Researcher: The target is a SPOR domain-containing protein from Helicobacter bizzozeronii, possibly just one domain of it: VPTPIPQNPAPKALSAPSIPKGFYLQVGVFSKTPNPHFLEQIKQYPHQVQEINGQKRYLIGPYANREQADAQIAPITEHIGKPVHVEIK

The starting design is an 88-residue minibinder: NEEEKKDLNKFKKFLAENGYKASKSSPKEAAKQLVAIIKKNGKKLAQLLGGKPISDEKLEEIIELVEAAGPYAEPEDYVKTIKEVLNQ

Predicted structure:
Amino acid sequence: VPTPIPQNPAPKALSAPSIPKGFYLQVGVFSKTPNPHFLEQIKQYPHQVQEINGQKRYLIGPYANREQADAQIAPITEHIGKPVHVEIK
Amino acid sequence: NEEEKKDLNKFKKFLAENGYKASKSSPKEAAKQLVAIIKKNGKKLAQLLGGKPISDEKLEEIIELVEAAGPYAEPEDYVKTIKEVLNQ
Repeated sequence: VPTPIPQNPAPKALSAPSIPKGFYLQVGVFSKTPNPHFLEQIKQYPHQVQEINGQKRYLIGPYANREQADAQIAPITEHIGKPVHVEIK
Repeated sequence: NEEEKKDLNKFKKFLAENGYKASKSSPKEAAKQLVAIIKKNGKKLAQLLGGKPISDEKLEEIIELVEAAGPYAEPEDYVKTIKEVLNQ
């Protein structure tokens, strides 16, 4: 039986009501239009946008566990910037 | 609003007093300067913005979230991020 991938990247409207559960790496925070260079960087990764208190937070993921997210910190740091872990429960 | 303008001005003054030169640096270099200044003097910044001293743990949280806001974040986004930690 095929198990649904915990990372559910299926296309959704920009303001999807929920973010798939899992581990994420947050790399950008913008209360206004995000910088175009950041947008070019982030589109190379599966990601979600979480809007809280008027700020859009860009979350790379999901990853199945903390260890898989950790493995991506170094390459993401080199490409975009040092992320912070976020777990969506 | 008036409080956000005051906080932003305090942040910009703090950065200037600590040698921040964003206009002469690439976004990545400017962000590195900003993080380094907060690592060195972030407890002073926290007292300026929040009016009270903070723990080492709270400072580390601020540093992590400022780094994660990234090189393309605006000054108001850094301040908003810091204030959210201070108001917890």

How does it sit on the target?

Modeller: All the structures and binding effects here are computed predictions, not laboratory measurements. On the binder's third helix, Leu65 rests against target Val84, and Glu67 forms a salt bridge with target Lys82. Binder Ala68 lies against target Pro83 and Val84, its backbone hydrogen-bonded to that of target Gly28.

From the following loop, Tyr72 meets target Phe30, Asn35, His37 and Phe38. On the fourth helix, Asp77 touches target Phe30 and hydrogen-bonds to Ser31, while binder Glu76 and Glu84 form salt bridges with target Lys32 and Arg57, respectively. This design is the first template, meaning the best so far, on which mutations are made.

Researcher: What does E67T+D77Q do to the binder?

Modeller: It replaces the glutamate paired with target Lys82 and the aspartate bonded to target Ser31. Predicted affinity is much lower, and no reliable binding pose emerges. Threonine cannot form the salt bridge, and glutamine may be too long for the aspartate's hydrogen bonds, but either mutation could be responsible.

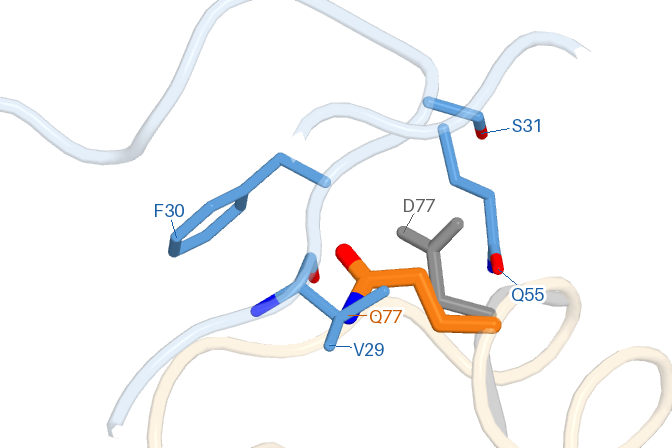
D77Q overlaid on the template's pose near target Val29, Phe30, Ser31 and Gln55, with the old side chain gray, the new one orange and target residues blue. The close-ups each come from a single predicted structure, whose polar contacts are dashed; the text goes by what most predictions agree on, which may be fewer bonds.

Researcher: And A69L+T81L?

Modeller: Binder Ala69 only grazes target Val27, Gly28 and Val29, and Thr81 brushes target Val29 and Gln55. The pair is predicted to be severely damaging, leaving the binder's placement uncertain. Light contact need not mean spare room, and one or both leucines may crowd the target's strand.

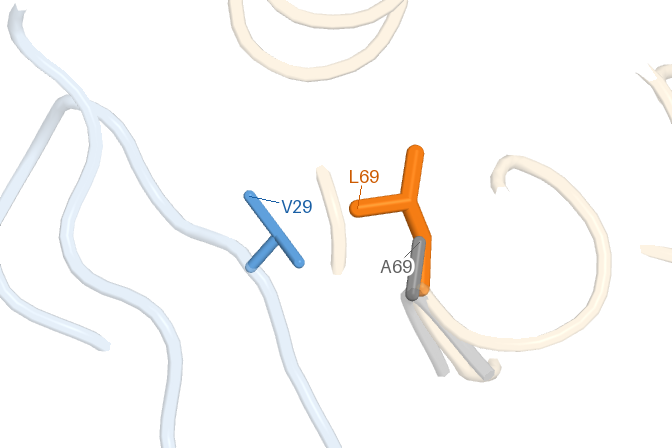
A69L beside target Val29.

Researcher: How about Y72D+T81I?

Modeller: Tyr72 sits against the target's aromatic patch of Phe30, His37 and Phe38, while Thr81 makes only glancing contact. This design has far lower predicted affinity and no dependable pose. Aspartate probably suits that patch poorly, offering a charge that is costly to bury in place of a broad ring, though the isoleucine may contribute.

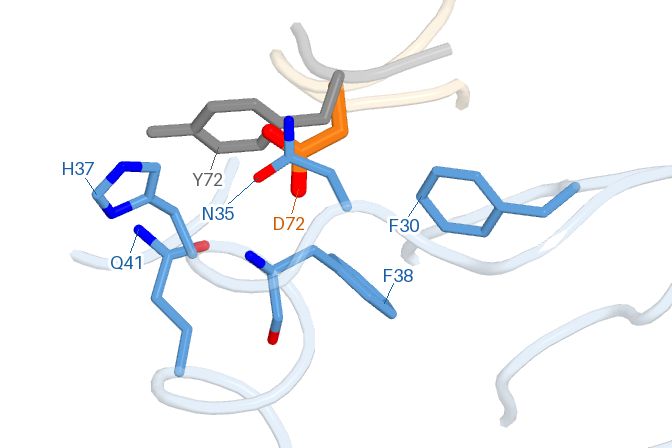
Y72D overlaid on the template's pose, with target Phe30, Asn35, His37 and Phe38.

Researcher: What happens with E67R+A69K?

Modeller: Glu67 pairs with target Lys82, and Ala69 lies close to target Val29. These mutations are predicted to be very damaging, and the new contacts cannot be assigned. Arginine could repel the target's lysine, while binder Lys69 may be too long for the space beside the strand.

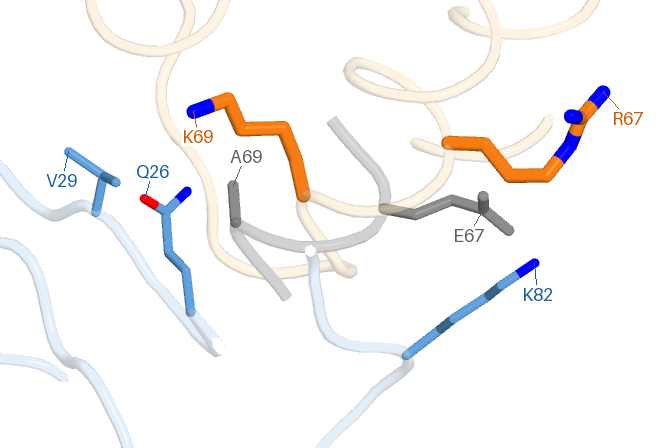
E67R+A69K with target Gln26, Val29 and Lys82.

Researcher: What about K24E+E84F?

Modeller: Binder Lys24 is in a loop with no lasting target contact, and Glu84 makes the salt bridge to target Arg57. Predicted affinity is much higher, and this design becomes the template.

Phe84 now lies against target Ile52 and Asn53, while Glu24 still has no stable partner. Elsewhere, binder Asp77 gains packing against target Ser31, and binder Lys80 gains a backbone hydrogen bond with target Asn53. Covering the nonpolar isoleucine with a ring plausibly outweighs a salt bridge that competes with water. That makes E84F the likelier cause, although no design separates it from K24E.

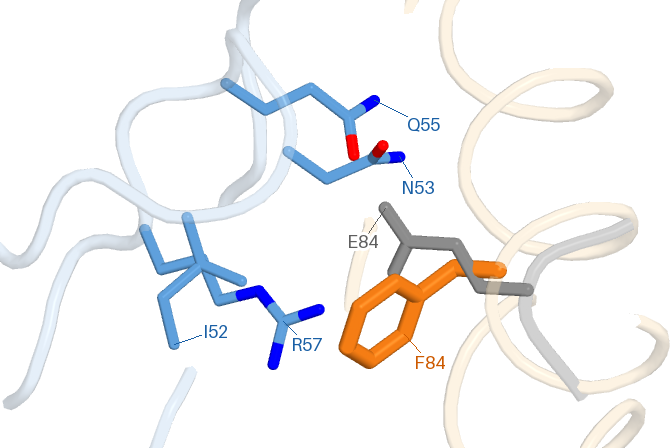
E84F with target Ile52, Asn53, Gln55 and Arg57.

Researcher: How does A68K+Y72H fare on that template?

Modeller: Ala68 holds the backbone hydrogen bond to target Gly28, and Tyr72 covers the aromatic patch. Changing them this way is predicted to be highly damaging, with no trustworthy pose. Lysine may keep the two backbones apart, and histidine offers a smaller, more polar ring than tyrosine.

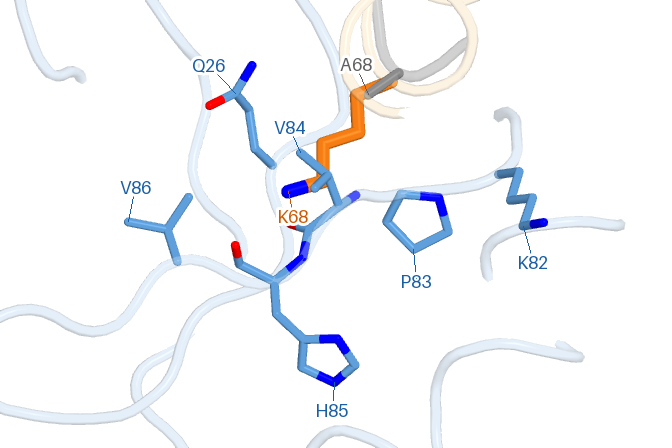
A68K overlaid on the template's pose, near target Gln26, Lys82, Pro83 and Val84.

Researcher: And E67M+A68Y?

Modeller: In this template Glu67 leans on target Lys82, and Ala68 fits against target Pro83 and Val84. Predicted affinity is far lower, and the binder has no clear position. Tyrosine is probably too bulky where the backbones meet, though losing the negative charge near the lysine could also matter.

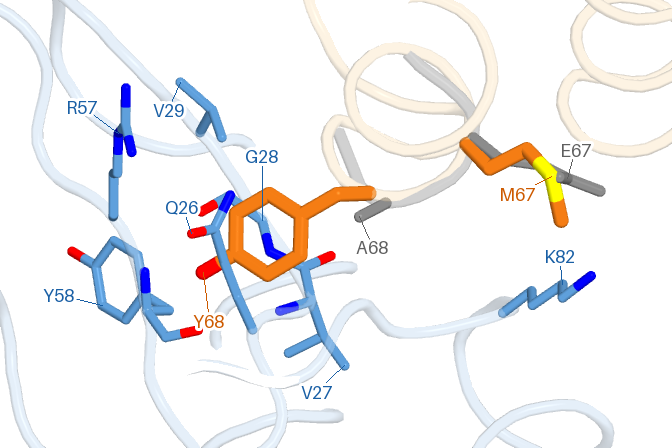
E67M+A68Y overlaid on the template's pose, with target Gln26, Val27, Gly28, Val29 and Lys82.

Researcher: What does A68Y+K80H give?

Modeller: Along with the alanine bonded to target Gly28, it replaces Lys80, which lies along target Ser31 and Gln55 and bonds to Asn53. The combination is predicted to be strongly damaging and yields no convincing complex. Both designs with Tyr68 fare poorly, which fits crowding, but histidine may also lack the lysine's flexible reach.

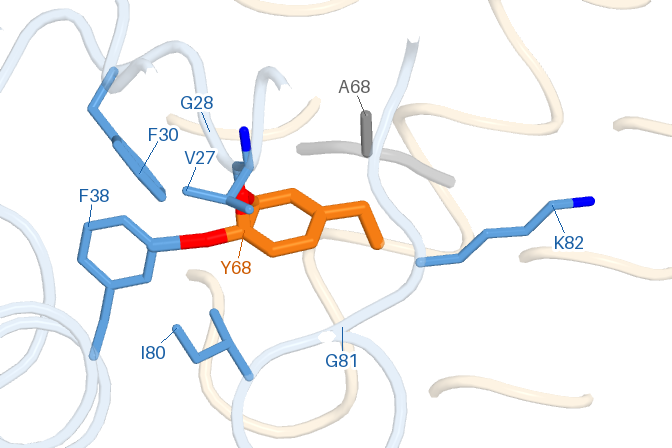
A68Y with target Val27, Gly28, Phe30, Phe38 and Ile80.

Researcher: How about A69G+Y72D?

Modeller: Ala69 now rests on target Val29, and Tyr72 remains on the aromatic patch. Much lower affinity is predicted, without a pose firm enough to read. Glycine removes the methyl group and tends to loosen a helix, while aspartate removes the ring, so both could weaken the packing.

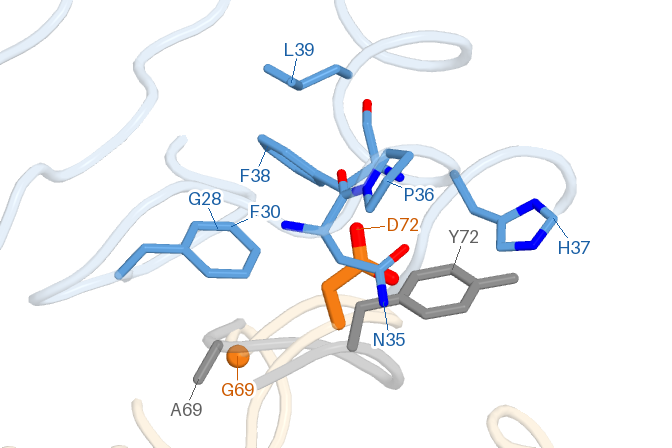
A69G+Y72D overlaid on the template's pose, with target Gly28, Phe30, Asn35, His37 and Phe38.

Researcher: What follows from Y72H+D77S?

Modeller: Both original residues touch target Phe30, and Asp77 also hydrogen-bonds to target Ser31 and Gln55. The mutations are predicted to be severely damaging, and the interface is left undefined. Serine may be too short to sustain that polar network, and histidine may cover the patch less well. Their separate effects are unknown.

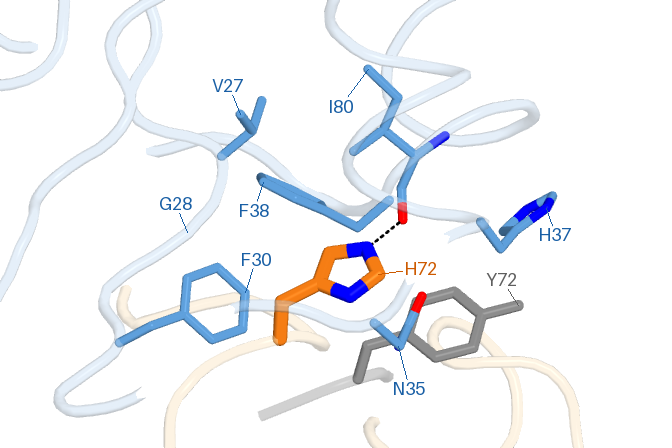
Y72H with target Phe30, Asn35, His37 and Phe38.

Researcher: And K80Q+F84Q?

Modeller: Lys80 contacts target Ser31, Asn53 and Gln55, and Phe84 covers target Ile52 and Asn53. Here predicted affinity is much lower, with no reliable placement. A polar glutamine is probably a poor substitute for a ring against isoleucine, although the shorter, uncharged side chain at binder position 80 may share the blame.

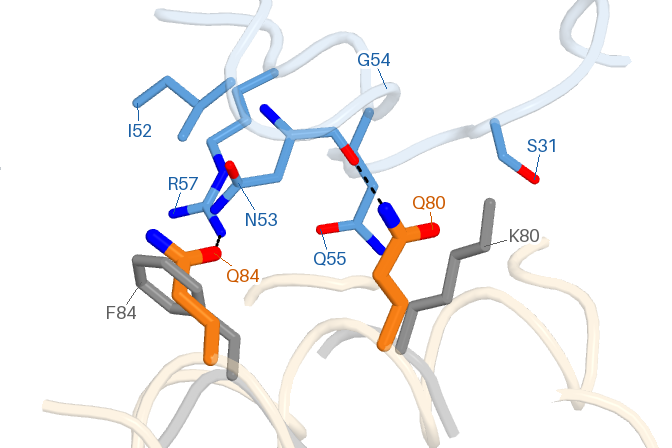
K80Q+F84Q with target Ser31, Ile52, Asn53 and Gln55.

Researcher: What about A69F+K80E?

Modeller: Ala69 meets target Val29, while Lys80 runs beside target Ser31 and Gln55. This pair is predicted to be very damaging, and no credible pose results. Phenylalanine may not fit in the alanine's space, and reversing the charge at binder position 80 could disturb the neighbouring Asp77.

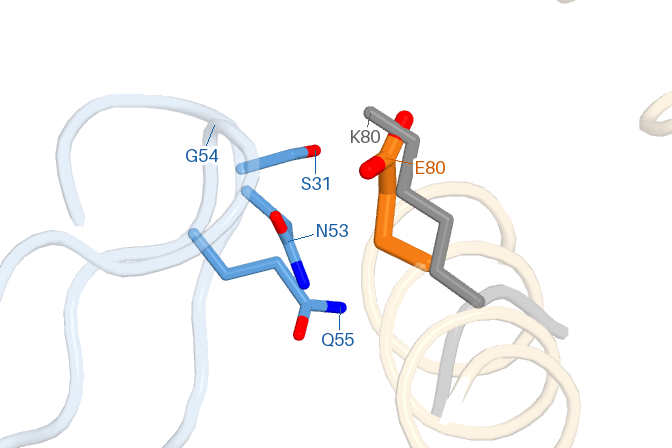
K80E with target Ser31, Asn53, Gly54 and Gln55.

Researcher: How does A69L+F84Y do?

Modeller: It alters the alanine against target Val29 and the ring against target Ile52 and Asn53. Predicted affinity is far lower, and the binding arrangement is uncertain. Tyrosine adds only a hydroxyl, and A69L appeared in an earlier poor design, so the leucine is the stronger suspect, though it is never changed alone.

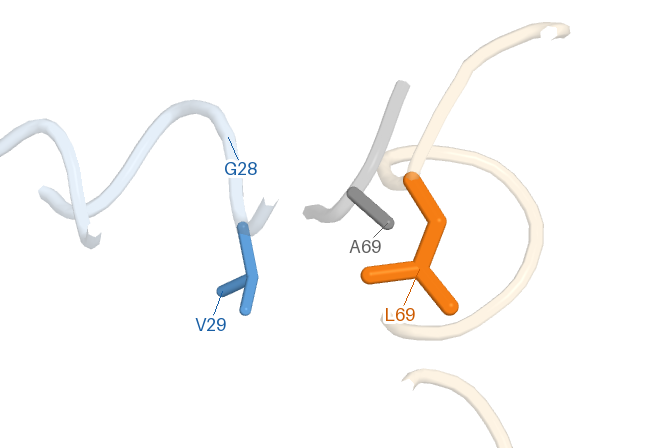
A69L beside target Gly28 and Val29.

Researcher: What happens with A31L+E61K?

Modeller: Neither Ala31, on the binder's second helix, nor Glu61, on its third, keeps a consistent contact with the target. The pair is predicted to be advantageous and is carried forward in the template. Leu31 still has no steady target partner, and Lys61 just brushes target Val84. These contacts do not explain the gain; an effect on the binder's own packing or charge balance is possible.

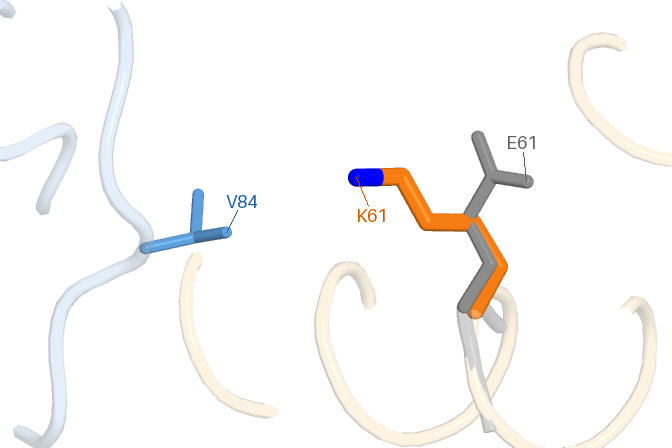
E61K near target Val84.

Researcher: And A68P+Y72Q?

Modeller: Ala68 still bonds to the backbone of target Gly28, and Tyr72 still lies on the aromatic patch. Their replacement is predicted to be highly damaging, with no settled pose. Proline lacks a backbone amide hydrogen and may distort the helix where it meets the target, while glutamine cannot supply aromatic packing.

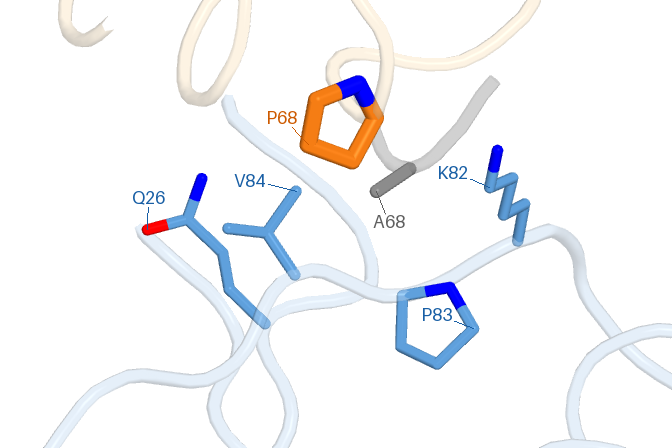
A68P with target Gln26, Lys82, Pro83 and Val84.

Researcher: What does E64K+L65I do?

Modeller: Binder Glu64 and Leu65 both press against target Val84. Predicted affinity is much lower than the template's. Lys64 has no persistent contact, Ile65 only skims target Gln26 and Val84, and binder Lys80 loses its packing on target Ser31. The charge reversal, or isoleucine's branching close to the backbone, may loosen the fit around the valine and shift the binder.

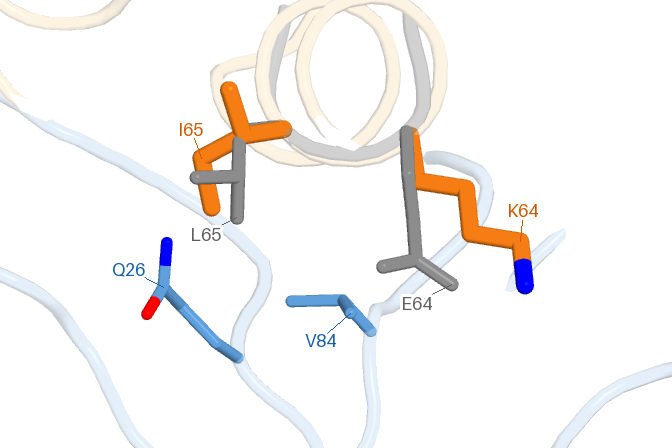
E64K+L65I with target Gln26 and Val84.

Researcher: Which design is best overall?

Modeller: The one carrying K24E+A31L+E61K+E84F, with much higher predicted affinity than the start: NEEEKKDLNKFKKFLAENGYKASESSPKEALKQLVAIIKKNGKKLAQLLGGKPISDEKLEKIIELVEAAGPYAEPEDYVKTIKFVLNQ

Its interface is confidently modelled and lies mainly on the third and fourth helices and the loop between them. Binder Lys28, on the second helix, also hydrogen-bonds to the backbone of target Glu78.

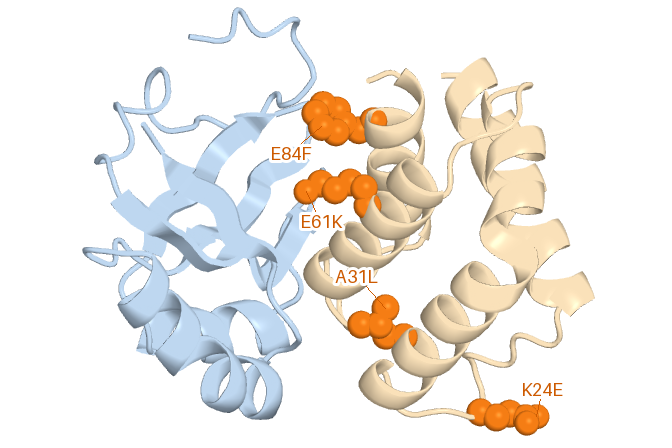
The whole final complex, with the target pale blue, the binder pale orange and side chains that differ from the start as orange spheres.

Researcher: So what does this target want from a binder?

Modeller: Because the mutations come in pairs, preferences at single positions are inferences. The predictions favor alanine at binder positions 68 and 69, letting the helix approach target Gly28 and Val29, with binder Glu64 and Leu65 against target Val84. They favor aromatic side chains at binder positions 72 and 84: tyrosine on the target's Phe30, His37 and Phe38, and phenylalanine on its Ile52 and Asn53.

For polar contacts, they favor keeping Asp77 and Lys80 around target Ser31, Asn53 and Gln55, and Glu67 beside target Lys82. Binder Glu76 retains its salt bridge to target Lys32, though no mutation probes it. The predictions argue against bulky residues at binder positions 68 and 69, proline at 68 or glycine at 69, smaller polar replacements for either ring, and charge reversals at 64, 67 or 80.